# Editing a minibinder against NADH-quinone oxidoreductase subunit E

The binder covers a surface of helices and loops on NADH-quinone oxidoreductase subunit E from Verrucomicrobiota, where aromatic and aliphatic side chains lie among polar and charged ones. The binder itself has 68 residues and three helices.

Target sequence: MKETVEQRNGVNAGTTFPQDWEERVEKVIAQFPVSKRSACLPLLHLWQSTFGYISEEGVQWIAARLGLEPIHVWELVTFYPMLRQEPVGKVHFKVCRTLSCALGGAGELYEYLRGRCRMGQPDEHGVCRSSDGVYSMEWVECLASCGTPPVMMVHDEFYDRVTTEKAEKILEKWATER

Starting binder: MTFEEVMEELEEFNLTNPEQYRKAIEFIRSYLENNPYDESSPSSRYEKRQFLEHYLYILEYELEQLEQ

Modelled complex:
């Protein structure tokens, strides 16, 4: 899949769509002959599974394709926690760095996960990501009180006493749930 | 059956008549019955259930309109 030639002259890099993108979109829309609006949530899922999160471009694209106002698409995005508004990986770690967790090995856990999942340097918001978009990670400070460091979350699931061995089991679990 | 497998199967339904809608609806209901949410469940299960419950609402709406 190539970028459009027009992108070289403009400020917009443009989205690179998979080769089968239009076919998959049409298949989803065809399932709802009564109201094309009904395809909105399924298309949001398709967008997120393809691009990792729901960007403003994604909202505008789906709205235009279905003849909806962007606000109506945003309403679904904000209502459903499964739909992400920020670029995170399909597997997203939140590692606690509260003082007790720092003393309990949170730094070692963080660096282990970063190396293991091949995540790069953190961006300006503190999120590191693998280049394939599968993994992302960030520090959190006010996640939970923990008597059993180190502590992290994977999305909204809480894990304590996260040794290297436990981290590998957690990775195995999330590899099957992606 | 995983959530992603459910979504892949739903994309393949040929929703051309009420019988096909009923099959898709029962397919989703089966997943929801086999994946209950309680306090010990991963929170991602709640989110997946909420998403599918909306999908179910959409299919029920479409079916109702088709049957008048």
């Amino acid at each position: 899949m190539k970028e459009t030639v027009e992108q070289r002259n403009g400020v917009n890099a443009g989205t690179t769509f998979p080769q089968d993108w239009e076919e998959r979109v049409e298949k989803v829309i065809a399932q709802f002959p009564v109201s094309k609006r009904s395809a909105c949530l399924p298309l949001l899922h398709l967008w997120q599974s393809t691009f990792g999160y729901i960007s403003e471009e994604g909202v505008q694209w789906i709205a235009a394709r279905l003849g909806l106002e962007p606000i109506h698409v945003w309403e679904l995005v904000t209502f459903y926690p499964m739909l992400r508004q920020e670029p995170v990986g399909k597997v997203h770690f939140k590692v606690c760095r509260t003082l007790s967790c720092a003393l309990g090995g949170a730094g070692e856990l963080y660096e282990y996960l970063r190396g293991r999942c091949r995540m790069g340097q953190p961006d300006e918001h503190g999120v590191c990501r693998s280049s394939d978009g599968v993994y992302s990670m960030e520090w959190v400070e006010c996640l939970a009180s923990c008597g059993t460091p180190p502590v992290m979350m994977v999305h909204d699931e809480f894990y304590d006493r996260v040794t290297t061995e436990k981290a590998e089991k957690i990775l195995e679990k999330w590899a099957t749930e992606r | 059956m995983t959530f992603e497998e459910v979504m892949e199967e739903l994309e393949e339904f040929n929703l051309t008549n009420p019988e096909q809608y009923r099959k898709a609806i029962e397919f989703i209901r089966s997943y929801l019955e086999n994946n209950p949410y309680d306090e010990s469940s991963p929170s991602s299960r709640y989110e997946k259930r909420q998403f599918l419950e909306h999908y179910l609402y959409i299919l029920e709406y479409e079916l109702e309109q088709l049957e008048q």

Every structure and outcome here is computationally predicted, and none has been measured. Each mutant is made from the current lead, initially the starting binder, and all edits are to the binder.

## Mutant 1

Glutamate 12 to glutamine and tyrosine 55 to phenylalanine make the design far less likely to bind, by the model. In the current lead, Glu12 on helix 1 forms a salt bridge with target Lys27, and Tyr55 on helix 3 rests against target Phe32 and Pro42. The edits remove a charge and a hydroxyl, but the mutant cannot be placed reliably, so the cause is unclear. Both are dropped.

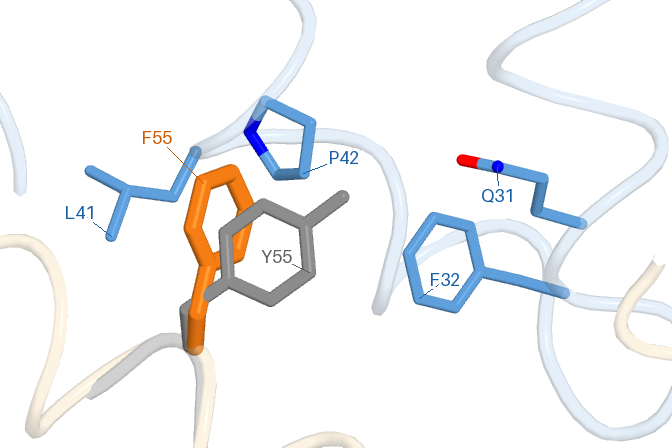
Tyrosine 55 to phenylalanine, overlaid on the earlier pose, with the old side chain gray, the new one orange, and target residues including Phe32 and Pro42 blue. The close-ups each come from a single predicted structure, whose polar contacts are dashed; the discussion ignores those that don't recur across predictions.

## Mutant 2

With threonine 2 to serine and histidine 54 to glutamate, the model finds binding more likely. Position 2 makes no lasting target contact in either form. On helix 3, Glu54 lies against target Leu41 and Tyr80 and hydrogen-bonds to Tyr80, as the histidine does. Elsewhere, binder Pro42 and Ser44 gain contacts with target Phe158 and Met153, respectively. A carboxylate may accept the tyrosine's hydrogen bond better, though neither edit is tested alone. This mutant becomes the current lead.

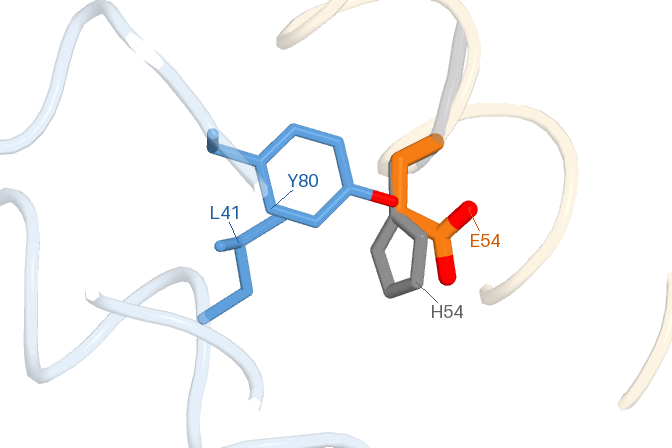
Histidine 54 to glutamate, beside target Leu41 and Tyr80.

## Mutant 3

Phenylalanine 13 to alanine, leucine 15 to tyrosine and serine 41 to isoleucine sharply lower the predicted chance of binding. All three sit in loops. In the current lead, Phe13 has a backbone hydrogen bond to target Gln31, Leu15 leans on that glutamine, and Ser41 pairs backbone to backbone with target Ala144. New side chains could disturb such bonds by reshaping the loops, but there is no dependable pose to check. None is kept.

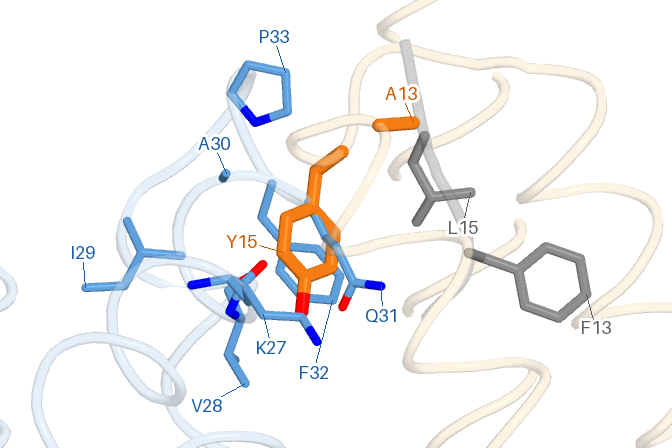
Leucine 15 to tyrosine and phenylalanine 13 to alanine, overlaid on the earlier pose near target Lys27 through Pro33.

## Mutant 4

This mutant combines glutamate 12 to alanine, phenylalanine 51 to tryptophan and leucine 66 to asparagine, and the model rates it much less likely to bind. Its position on the target is uncertain. On helix 3 of the current lead, Phe51 nestles among target Leu41, His45 and Met82, while Leu66 covers target Val34. Tryptophan may be too bulky, or asparagine too polar, and alanine cannot form the bridge to target Lys27. The current lead stands.

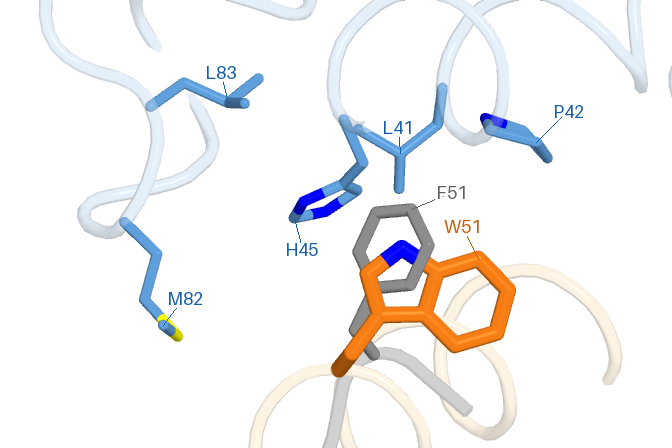
Phenylalanine 51 to tryptophan, among target Leu41, Pro42, His45, Met82 and Leu83.

## Mutant 5

After lysine 48 to tyrosine and glutamate 54 to valine, binding is predicted to be far less likely. On helix 3, position 48 gives up a salt bridge with target Asp156, and its tyrosine lies against target Met82. Val54 still touches target Leu41 and Tyr80 but loses the hydrogen bond to Tyr80. Packing alone seems a poor substitute for one or both polar links, and the edits are discarded.

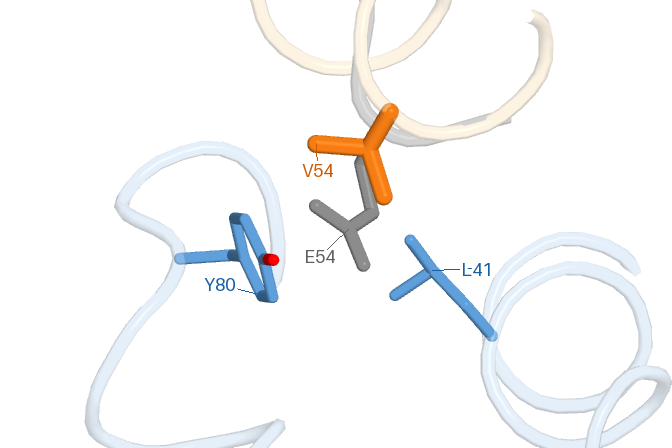
Glutamate 54 to valine, next to target Leu41 and Tyr80.

## Mutant 6

Serine 44 to glutamate leaves the design much less likely to bind in the model. Ser44, early in helix 3, sits against target Met153, whereas the mutant finds no convincing placement. A longer, charged side chain plausibly fits badly beside that nonpolar methionine. Serine stays.

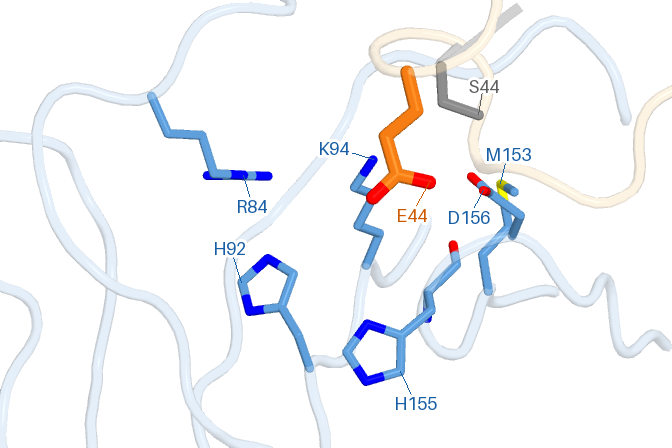
Serine 44 to glutamate, overlaid on the earlier pose near target Lys94, Met153 and Asp156.

## Mutant 7

The edits are glutamate 12 to tyrosine, phenylalanine 13 to glutamine and glutamate 62 to valine, and the computed likelihood of binding falls steeply. In the current lead, Glu62 on helix 3 lies against target Phe32, Val34 and Ser38, hydrogen-bonding to Ser38 and to the backbone of target Val34 and Ser35. Valine's side chain cannot make those bonds. That may explain why no reliable complex emerges, although the other edits, beside target Lys27 and Gln31, could contribute. All three are set aside.

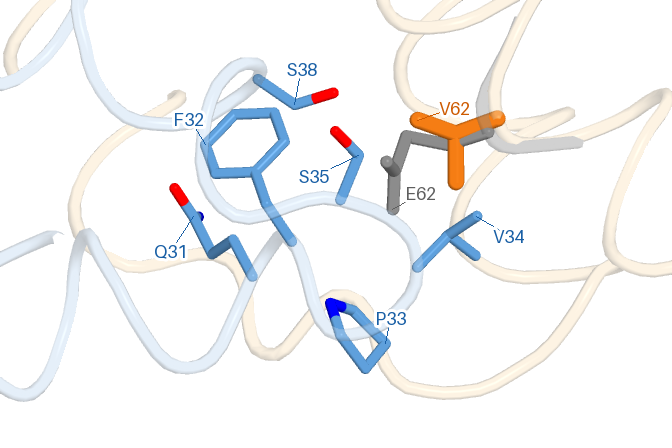
Glutamate 62 to valine, overlaid on the earlier pose by target Phe32, Val34, Ser35 and Ser38.

## Mutant 8

Tyrosine 57 to arginine makes the design more likely to bind, by the model. Tyr57 on helix 3 has no consistent target contact, and Arg57 only grazes target Tyr80. Meanwhile, the contacts of binder Pro42 with target Phe158 and binder Ser44 with target Met153 disappear. The contacts do not explain the gain, but Arg57 joins the current lead.

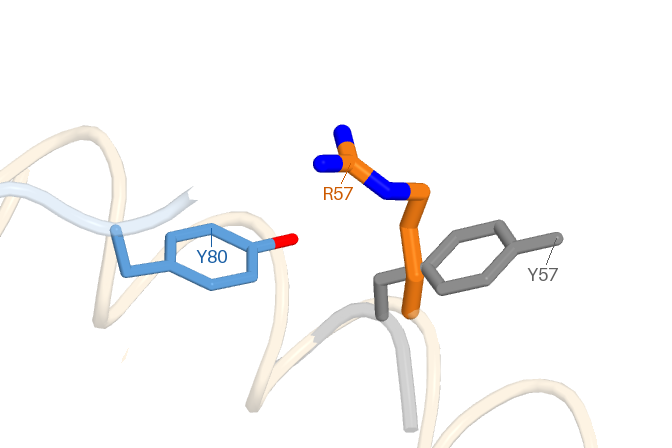
Tyrosine 57 to arginine, near target Tyr80.

## Mutant 9

Together, phenylalanine 13 to methionine, asparagine 14 to proline and glutamine 65 to glycine raise the predicted likelihood of binding. Met13 keeps the backbone hydrogen bond to target Gln31, and position 14 has no stable contact before or after. Late in helix 3, Gly65 only brushes target Val34, which Gln65 rests against. Proline might stiffen the loop, but no edit can be credited individually. All three are carried forward.

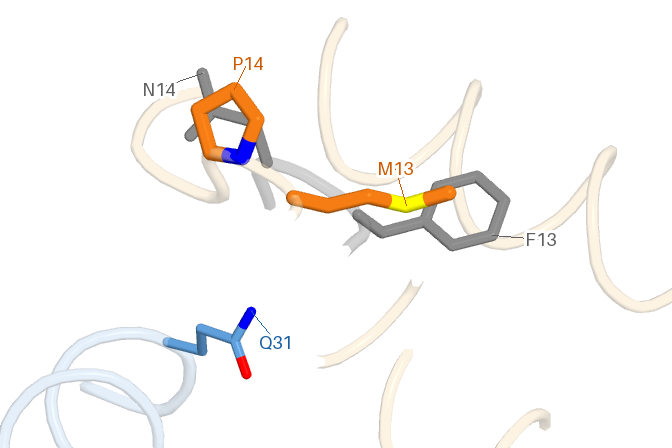
Phenylalanine 13 to methionine and asparagine 14 to proline, beside target Gln31.

## Mutant 10

With threonine 16 to lysine and serine 40 to glutamine, the model finds the design about as likely to bind as the current lead. Neither residue at position 16 engages the target, and Gln40 loses only the serine's faint touch on target Ala144. Both loop positions appear peripheral, and the edits are not adopted.

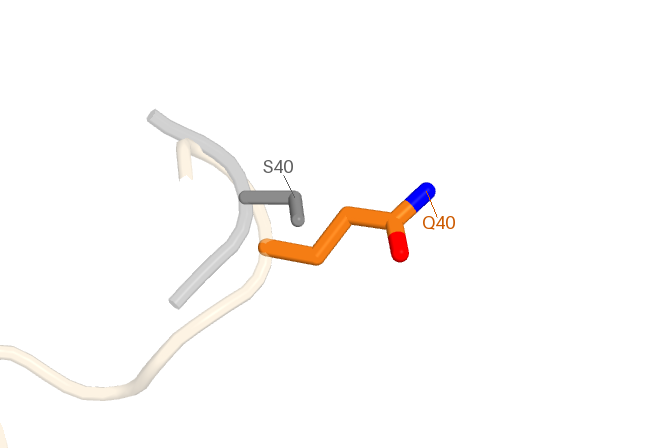
Serine 40 to glutamine, with no target residue close enough to draw.

## Mutant 11

Glutamate 12 to arginine plus glutamate 62 to lysine gives a mutant predicted to be far less likely to bind. Both edits reverse a charge, and no trustworthy pose results. Arginine cannot form a salt bridge with target Lys27, and lysine cannot accept hydrogen bonds from target Val34, Ser35 and Ser38. This mutant alone does not separate the two effects, and it is dropped.

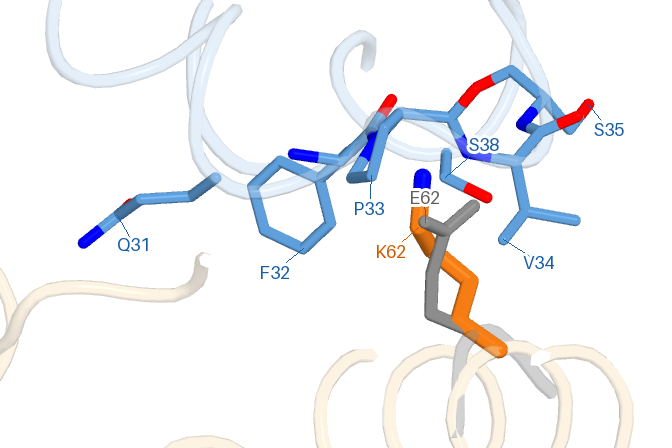
Glutamate 62 to lysine, overlaid on the earlier pose by target Phe32, Val34, Ser35 and Ser38.

## Mutant 12

Glutamine 50 to phenylalanine leaves the modelled chance of binding essentially unchanged. Gln50 on helix 3 contacts target Tyr80, while the new ring spreads across target Phe79, Tyr80 and Pro81. The broader nonpolar contact brings no evident benefit, so glutamine stays.

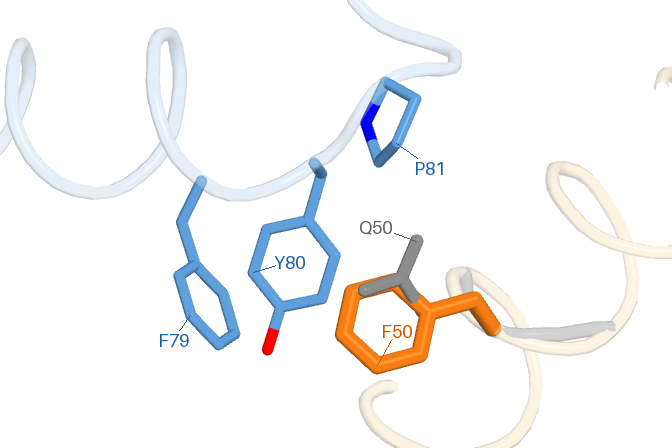
Glutamine 50 to phenylalanine, with target Phe79, Tyr80 and Pro81.

## Mutant 13

On its own, glutamate 12 to arginine makes binding neither clearly more nor less likely, by the model. The salt bridge with target Lys27 gives way to a glancing contact, so that bridge seems dispensable. This points to Lys62 as the main problem in mutant 11. The current lead keeps Glu12.

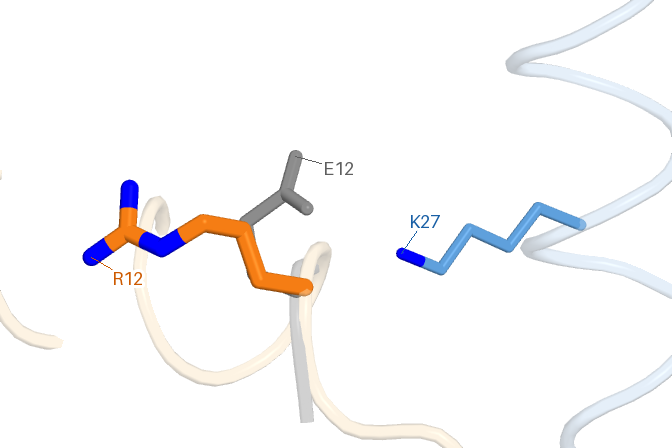
Glutamate 12 to arginine, beside target Lys27.

## Mutant 14

Asparagine 17 to threonine yields a design that the model considers about equally likely to bind. Neither side chain at this loop position holds a contact with the target, which probably explains the indifference. The edit is not kept.

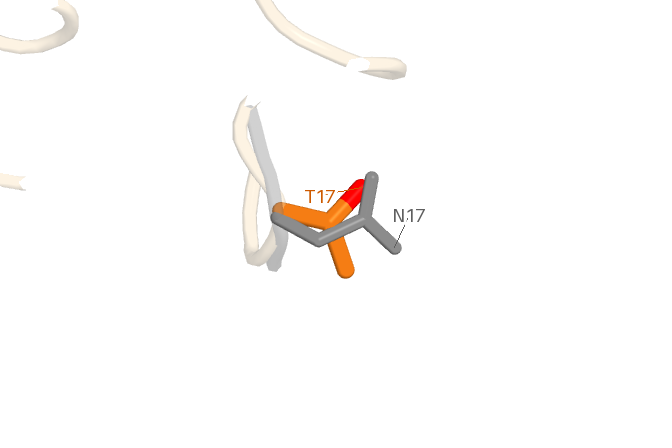
Asparagine 17 to threonine, with no target residue near enough to show.

## Mutant 15

With glutamate 62 to arginine and leucine 66 to phenylalanine, binding becomes much less likely in the prediction. The mutant has no well-defined pose. Arginine, like valine and lysine, cannot replace Glu62 as a hydrogen-bond acceptor at target Val34, Ser35 and Ser38. That is the likeliest cause, although a ring may also fit poorly where Leu66 meets target Val34. The current lead is unchanged.

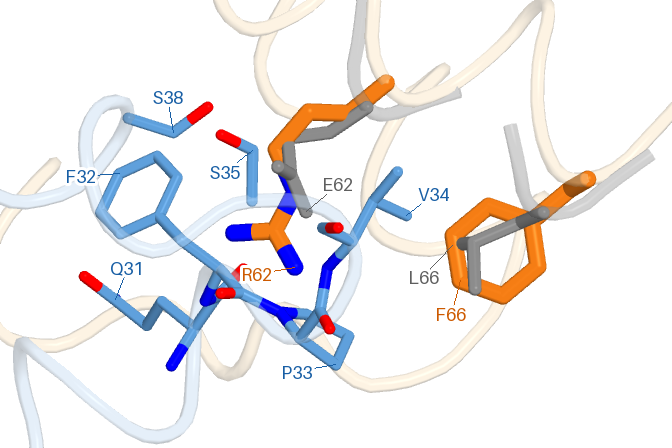
Glutamate 62 to arginine and leucine 66 to phenylalanine, overlaid on the earlier pose near target Phe32, Val34, Ser35 and Ser38.

## What the target wants from a binder

The best design is mutant 9, which by the model is far more likely to bind than the starting binder. It carries Ser2, Met13, Pro14, Glu54, Arg57 and Gly65.

Final binder: MSFEEVMEELEEMPLTNPEQYRKAIEFIRSYLENNPYDESSPSSRYEKRQFLEEYLRILEYELEGLEQ

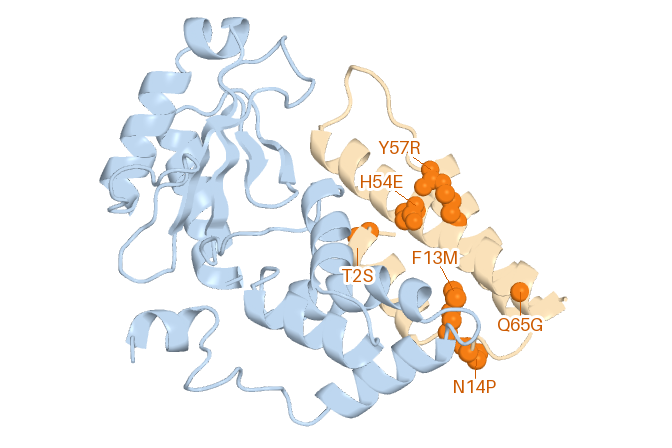
The final complex, with the target pale blue, the binder pale orange, and side chains that differ from the start as orange spheres.

The predictions favor an interface built mainly on helix 3, with nonpolar side chains doing much of the packing. Binder Phe51 sits against target Leu41, His45, Met82 and Leu83. Binder Tyr55, Ile58 and Leu59 gather around target Phe32, and binder Leu66 covers target Val34. Polar links accompany them: glutamate at 62 for the target's Val34 and Ser35 backbone and Ser38, a hydrogen-bonding residue at 54 for target Tyr80, and lysine at 48 for target Asp156. The end of helix 1 and the following loop add backbone hydrogen bonds to target Gln31.

The model also prefers arginine to tyrosine at binder position 57, and tolerates Arg12, Lys16, Thr17, Gln40 and Phe50. The clearest things to avoid are glutamate at 44 and loss of the carboxylate at 62. Tyr48, Trp51, Val54, Phe55, Asn66 and the loop edits of mutant 3 also warrant caution, though each fares poorly in a combination and is never tested alone.